The target was a bacterial killer suppression protein. Its binding site was a largely helical surface, and the binder was a nanobody of 125 residues.

Target sequence: MVQISFKTKKLGATLNDIRLLERSYGSTCGRKIARRMAVLAAASSLADVPTTPPERRHQLSGDRDEQFSVDAEHPYRLIFEVANDPMPRLADGGIDLRKVTAIKILAVKDYH

Starting nanobody: DVQLVESGGGLVQPGGSLRLSCAASGFTLSDHIMGWFRQAPGKEREFIGAISAFGGYTYYADSEQGRFTISRDNSKNTLYLQMNSLRPEDTAVYYCAKAKILFGDPNTPSNYGYWGQGTLVTVSS

Backbone model:
Amino acid sequence: MVQISFKTKKLGATLNDIRLLERSYGSTCGRKIARRMAVLAAASSLADVPTTPPERRHQLSGDRDEQFSVDAEHPYRLIFEVANDPMPRLADGGIDLRKVTAIKILAVKDYH
Amino acid sequence: DVQLVESGGGLVQPGGSLRLSCAASGFTLSDHIMGWFRQAPGKEREFIGAISAFGGYTYYADSEQGRFTISRDNSKNTLYLQMNSLRPEDTAVYYCAKAKILFGDPNTPSNYGYWGQGTLVTVSS
């Protein structure tokens, strides 16, 4: 199971409470966020998180280089980074997703 | 009001099987992490396993060797623990518990805010 931490205590409190999720994001979006969190927590490693709908896990670039997203309710996404230390690397320098067993949730973001 | 009631405990011979039930009321069981714990005489409360909110993913203590299976029936709002190949060292009071947290480490008893009264399982010839 992937270990989940949060950038701030407030973010963690909100994402860990279904009532706060629903209050913050509405019932539909809040419950989808909870479902995505459940998939992340249940995975053996980040490699096991689907890249297909509904999750659409993928690696980000640019200002969010080496960060990842999964879809919540359009247009919202969960943004997270690898929390394993040292960073698990492939020979080519990329992240070895099979060895990612800890992540930190950074934000729920609106991506138009 | 949250209530958890375990049942199905009793006396069983080594090698036998039991299915424990945990009837939940006052909340929707599938919206929460639910755990099974046990406490043998003179020992600390021990994590057996848990089932996640929503998707129903199961987790087991590293010490468990596939003899126990956690499931739930959402239509009955009931959690189950199927125990097979029972041994004398499985003798304990078995508890179901409802987590305070929606995600995170299911192994830690302090993450659980509501506990059943327990059901005694005795494995003896």

Residues are numbered sequentially along each chain, not by an antibody convention. All structures and binding effects described here were predicted by computation, not measured in a laboratory.

On the target, Ala34, Met37, Ala38, Ala41 and Ala42 formed a nonpolar patch beside the charged Arg31 and Arg35. Leu15, Asn16, Ile18 and the loop residue Met1 completed the site.

The starting nanobody used all three of its binding loops, or CDRs. In CDR1, Asp31 formed a salt bridge with target Arg31. In CDR2, Phe54 lay against target Ala34 and Arg35, Tyr57 against target Ala42, and Tyr59 against target Met1. In CDR3, Leu102 and Phe103 hydrogen-bonded through their backbone to target Asn16, while Pro106 met target Met1. Each mutant was compared with its parent, the best design up to that point.

## Mutant 1: position 54

Changing phenylalanine 54 to isoleucine gave a variant predicted to bind worse, and it was dropped. The CDR2 ring had covered target Ala34 and Arg35, and a flat aromatic face suits the long side chain of arginine. The smaller, branched isoleucine may have covered less in this setting, but the mutant could not be placed reliably on the target.

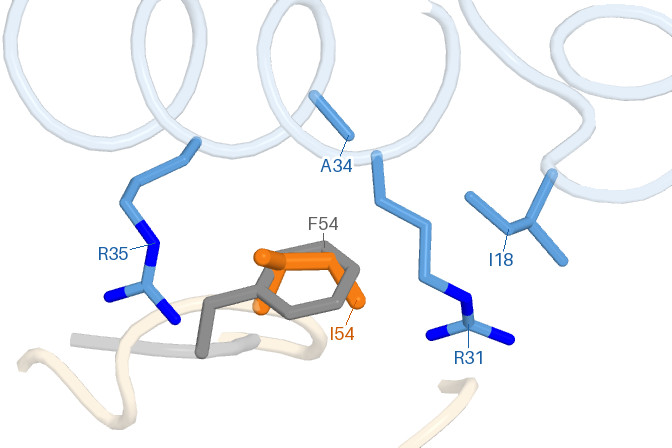
Phenylalanine 54 to isoleucine, with the old side chain in gray, the new one in orange, and target Ile18, Arg31, Ala34 and Arg35 in blue. Dashes in these pictures mark polar contacts in a single prediction; the text goes by what most predictions agree on, which may be fewer bonds.

## Mutant 2: position 102

When leucine 102 to valine was assessed against the parent, its predicted binding was worse. In CDR3, Leu102 had rested on target Asn16 and Ile18 while its backbone paired with that of Asn16. Valine is shorter and branches nearer the main chain, so it may have disturbed either interaction; no dependable model showed which.

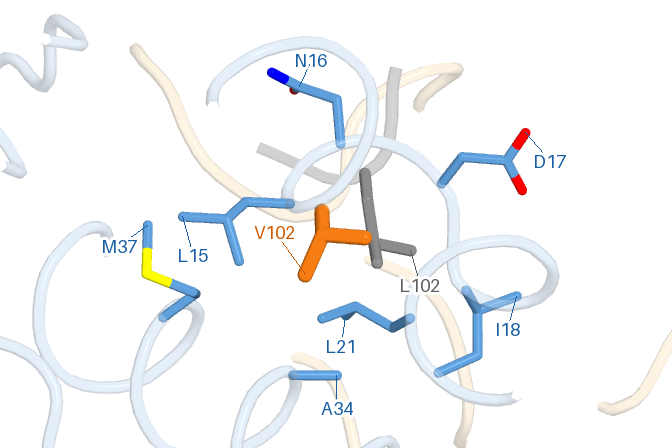
Leucine 102 to valine, near target Asn16, Asp17 and Ile18.

## Mutant 3: position 101

With isoleucine 101 to lysine, computed affinity improved over the parent. Ile101 in CDR3 had only grazed target Asn16, whereas lysine lay against it, and the binder's Leu102 gained contact with target Asp17. A long, flexible side chain with a charged tip probably suited this polar edge of the site. The mutant became the parent.

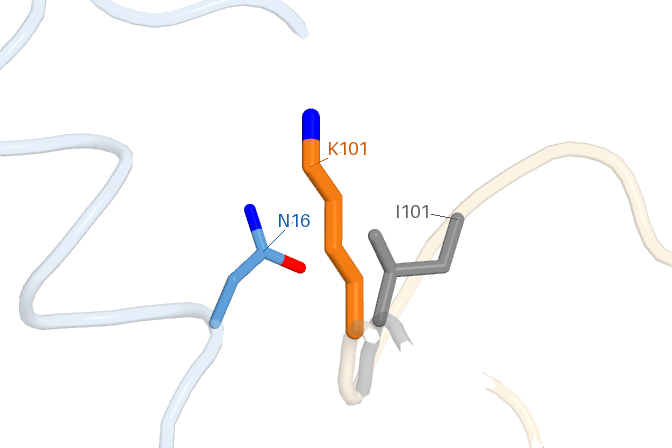
Isoleucine 101 to lysine, beside target Asn16.

## Mutant 4: positions 54 and 103

Given phenylalanine 54 to methionine and phenylalanine 103 to asparagine, binding was expected to fall far short of the parent's. Phe103 had covered target Ala34, Met37 and Ala38, a nonpolar surface ill suited to a small amide. The ring against target Arg35 was removed too, so neither replacement could be blamed alone. No trustworthy complex emerged.

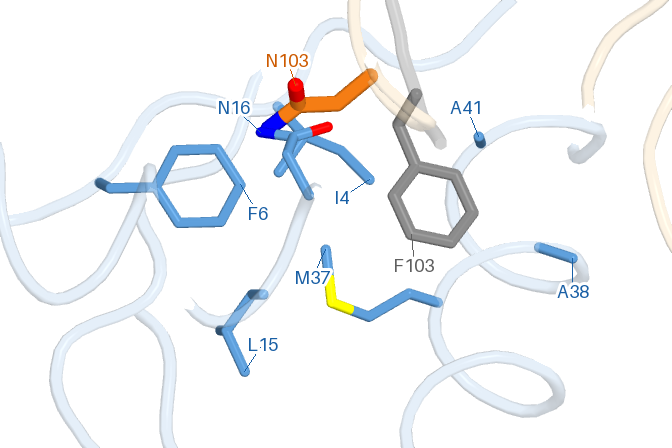
Phenylalanine 103 to asparagine, superimposed on the parent's pose near target Asn16, Met37 and Ala38.

## Mutant 5: positions 57 and 102

For tyrosine 57 to tryptophan with leucine 102 to tyrosine, the prediction was, in short, far worse. Tyr57 had rested on target Ala42, and Leu102 along target Asn16, Asp17 and Ile18. Both replacements added bulk, which suggested crowding, although the mutant's position on the target was too uncertain to confirm it.

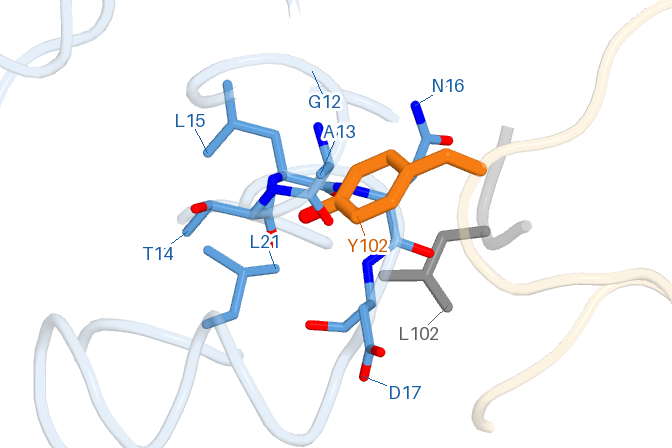
Leucine 102 to tyrosine, overlaid on the parent's pose beside target Leu15, Asn16 and Asp17.

## Mutant 6: positions 52 and 53

For the binder carrying serine 52 to asparagine and alanine 53 to glycine, modelled association was favored over the parent's. Ser52 had made no lasting contact, but Asn52 brushed target Ala38 and Ala42, and Gly53 kept alanine's light touch on Ala38. The binder's Phe103 also reached target Leu15.

Glycine's small size and backbone freedom may have let CDR2 settle against the helix, though the replacements were not tested separately. Both were carried forward with Lys101.

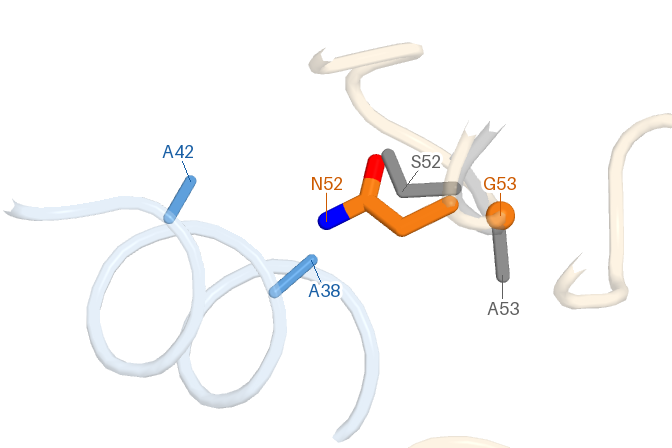
Serine 52 to asparagine and alanine 53 to glycine, with target Ala38 and Ala42.

## Mutant 7: positions 34, 54 and 105

The variant combining methionine 34 to leucine, phenylalanine 54 to isoleucine and aspartate 105 to isoleucine was predicted to bind far worse and was discarded. Of the original residues, only Phe54 had steadily touched the target, now at Ile18 as well as Ala34 and Arg35. A nanobody's Met34 usually points into its own core, so replacing it might have shifted CDR1, but there was no reliable structure to check.

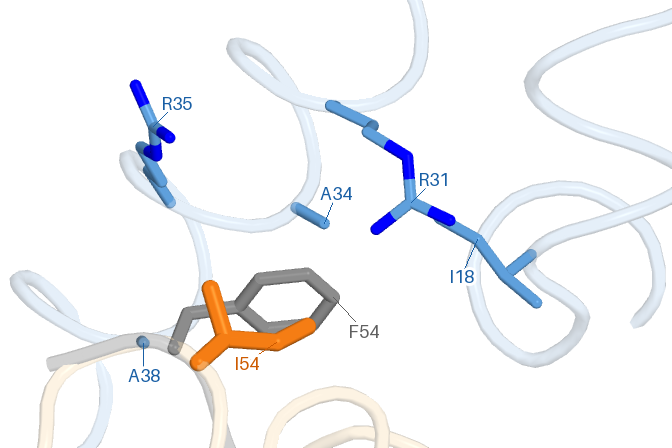
Phenylalanine 54 to isoleucine, among target Ile18, Ala34, Arg35 and Ala38.

## Mutant 8: position 54

Phenylalanine 54 to isoleucine was then assessed alone against the current parent, and its computed binding was judged worse. Isoleucine still met target Ala34 and Arg35 but did not reach Ile18, and the binder's Phe103 lost target Leu15. In this background, the smaller side chain apparently spanned the site less well.

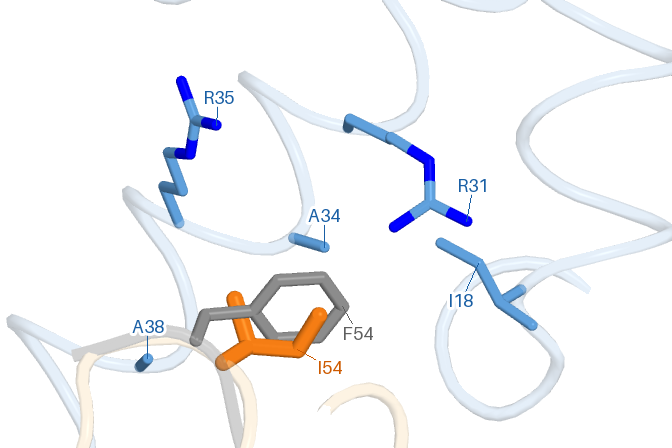
Phenylalanine 54 to isoleucine, with target Ile18, Ala34 and Arg35.

## Mutant 9: positions 32, 54 and 107

With histidine 32 to tyrosine, phenylalanine 54 to isoleucine and asparagine 107 to threonine, predicted affinity diminished. Ile54 touched target Ala34, Arg35 and Ala38 but missed Ile18, and the binder's Phe103 again lost target Leu15. Tyr32 skimmed target Ile18 where histidine had made no steady contact, and position 107 remained disengaged. The losses resembled those of Ile54 alone.

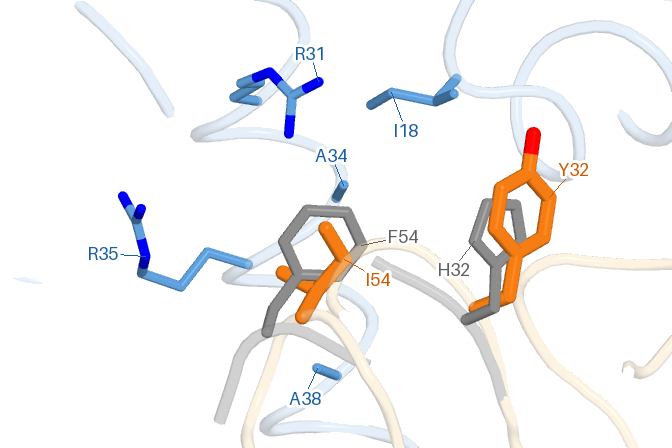
Phenylalanine 54 to isoleucine and histidine 32 to tyrosine, near target Ile18, Ala34, Arg35 and Ala38.

## Mutant 10: positions 54, 101 and 106

Given phenylalanine 54 to isoleucine, lysine 101 to glycine and proline 106 to arginine, the mutant was expected to bind far less well than the parent. Besides losing the CDR2 ring, it gave up the lysine against target Asn16 and the proline against target Met1. Adding glycine and removing proline could also have loosened CDR3. Its bound arrangement remained unresolved.

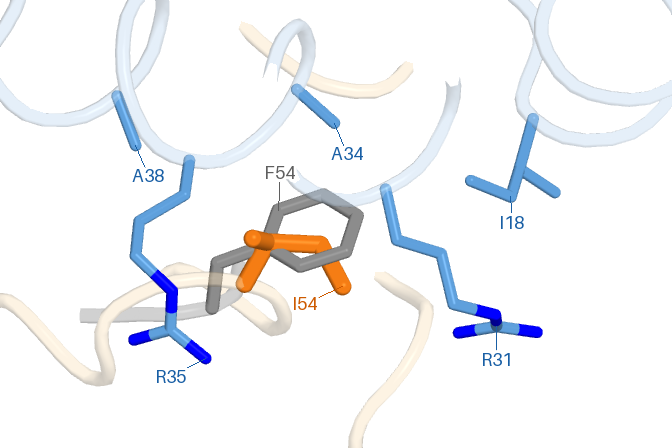
Phenylalanine 54 to isoleucine, beside target Arg31, Ala34 and Arg35.

## Mutant 11: positions 31, 54 and 59

The computed verdict on aspartate 31 to leucine, phenylalanine 54 to isoleucine and tyrosine 59 to aspartate was simple: far worse. Leucine could not sustain the salt bridge to target Arg31, and aspartate put a charge where Tyr59 had lain on nonpolar target Met1 and Ala42. Either could have compounded the change at position 54, though no convincing complex was obtained.

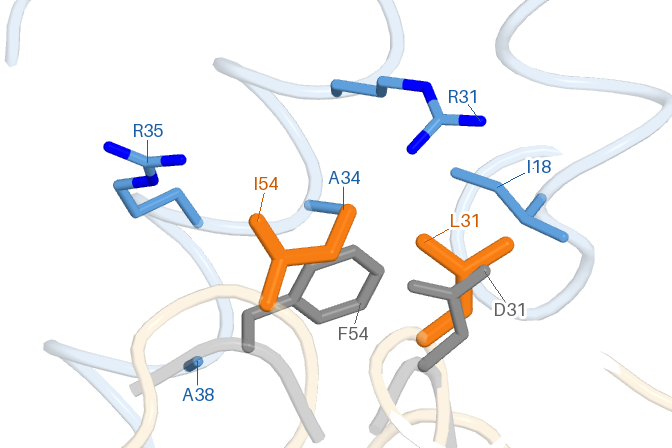
Phenylalanine 54 to isoleucine and aspartate 31 to leucine, with target Ile18, Arg31 and Arg35.

## Mutant 12: positions 31, 57 and 102

For the binder carrying aspartate 31 to glutamate, tyrosine 57 to glutamate and leucine 102 to glutamine, predicted association was strongly disfavored relative to the parent. Glu31 kept the charge that had paired with target Arg31, but on a longer arm. The other replacements put polar groups where the parent had covered target Ala42 and Ile18. That mismatch was a plausible cause, but the mutant's placement was uncertain.

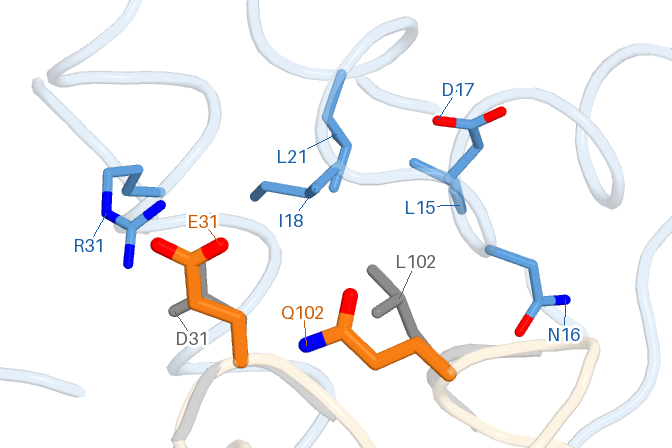
Leucine 102 to glutamine and aspartate 31 to glutamate, set onto the parent's pose near target Asn16, Ile18 and Arg31.

## Mutant 13: positions 52, 101 and 102

The variant with asparagine 52 to glycine, lysine 101 to threonine and leucine 102 to glutamine was predicted to bind far worse and was set aside. Asn52 had touched the target only lightly, whereas Lys101 and Leu102 had both pressed against target Asn16. The CDR3 replacements therefore seemed the likelier cause, although no firm model was available.

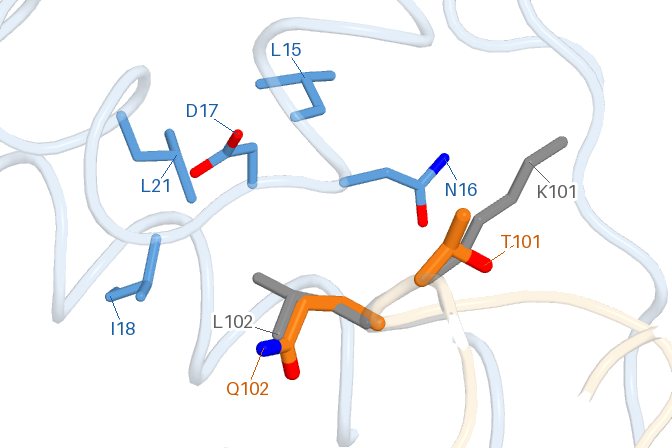
Leucine 102 to glutamine and lysine 101 to threonine, superimposed on the parent's pose by target Asn16, Asp17 and Ile18.

## Mutant 14: positions 33, 54 and 105

Isoleucine 33 to threonine, phenylalanine 54 to isoleucine and aspartate 105 to isoleucine were assessed together, and predicted binding was better than the parent's. Here Ile54 reached target Ile18, Ala34 and Arg35, as the ring had. The binder's Asp31 gained contact with target Ile18, while its Leu102 released target Asp17 and Ile18.

Positions 33 and 105 made no steady target contact before or after, so the contacts did not fully explain the gain. Mutant 7 had shared the same parent and both new isoleucines, which suggested that adding Thr33, keeping Met34, or both made the difference. All three replacements entered the new parent.

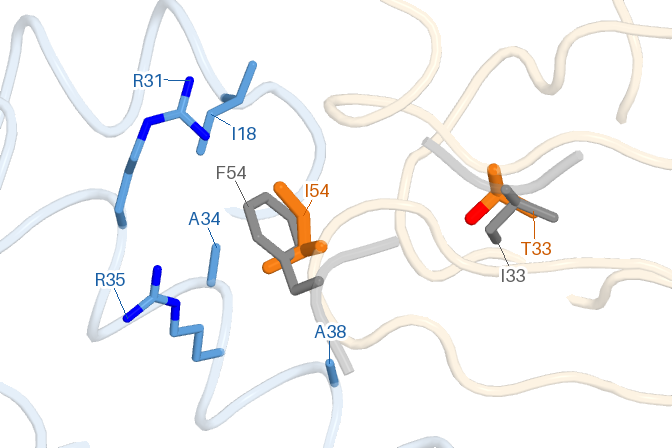
Phenylalanine 54 to isoleucine and isoleucine 33 to threonine, with target Ile18, Ala34 and Arg35.

## Mutant 15: positions 59, 102 and 103

With tyrosine 59 to leucine, leucine 102 to valine and phenylalanine 103 to tyrosine, computed affinity fell sharply. Phe103 had nestled among target Leu15, Ala34, Met37 and Ala38, where a hydroxyl would probably be costly to bury. Val102 had already fared worse alone, and Leu59 removed the ring against target Met1. The effects could not be separated, and the complex was not reliably modelled.

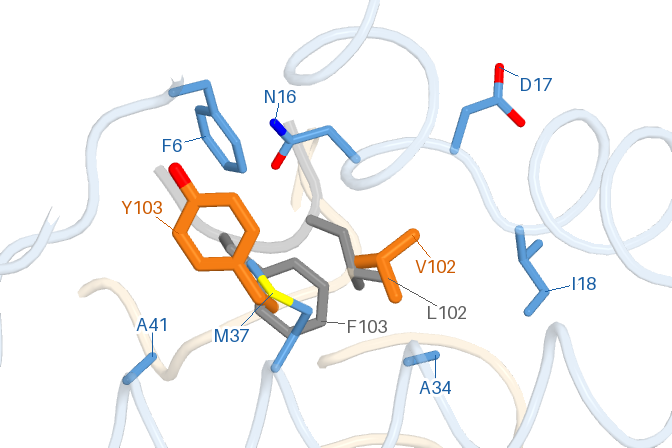
Phenylalanine 103 to tyrosine and leucine 102 to valine, near target Asn16, Ala34 and Met37.

## Mutant 16: position 32

Given histidine 32 to tyrosine, the mutant was expected to fall far short of the parent in binding. His32 in CDR1 had made no lasting contact, and tyrosine only grazed target Ile18. Yet the binder's Asp31 lost Ile18, and its Leu102 regained that target residue while losing its backbone hydrogen bonds to target Asn16. The larger ring appeared to disturb CDR3 indirectly, and the parent was retained.

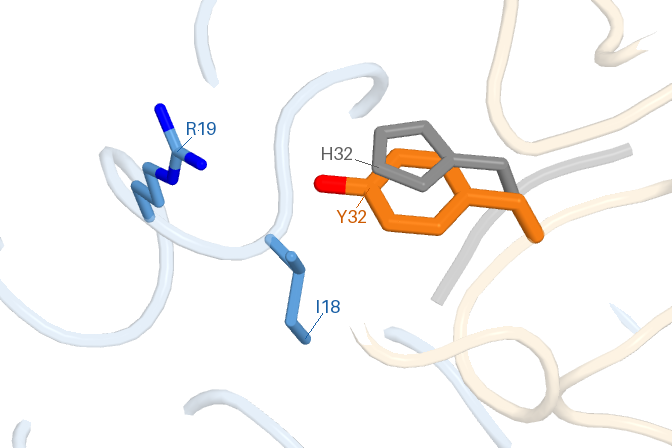
Histidine 32 to tyrosine, beside target Ile18 and Arg19.

## What the predictions favored

The best design was mutant 14, predicted to bind far better than the starting nanobody and modelled with a confident interface. It carried Thr33, Asn52, Gly53, Ile54, Lys101 and Ile105.

Final nanobody: DVQLVESGGGLVQPGGSLRLSCAASGFTLSDHTMGWFRQAPGKEREFIGAINGIGGYTYYADSEQGRFTISRDNSKNTLYLQMNSLRPEDTAVYYCAKAKKLFGIPNTPSNYGYWGQGTLVTVSS

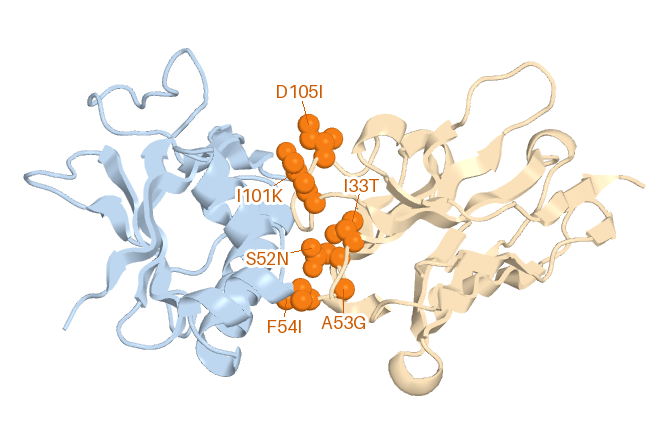
The final complex, with the target in pale blue, the binder in pale orange, and side chains that differ from the start as orange spheres.

The predictions favored a CDR3 whose backbone hydrogen-bonded to target Asn16, with lysine at 101, leucine at 102, and phenylalanine at 103 on the nonpolar patch around target Met37. The best design also kept an acidic Asp31 opposite target Arg31, an aromatic Tyr57 over target Ala38 and Ala42, and Tyr59 and Pro106 against target Met1, although these positions were varied only in combinations.

In CDR2, the predictions favored Asn52 together with Gly53, and a hydrophobic residue at 54 spanning target Ile18, Ala34 and Arg35. Isoleucine there was favored only alongside Thr33 and Ile105. They disfavored tyrosine at binder position 32, every mutant that replaced Leu102 or Phe103, and combinations that put charged or polar groups in place of the binder's nonpolar contacts.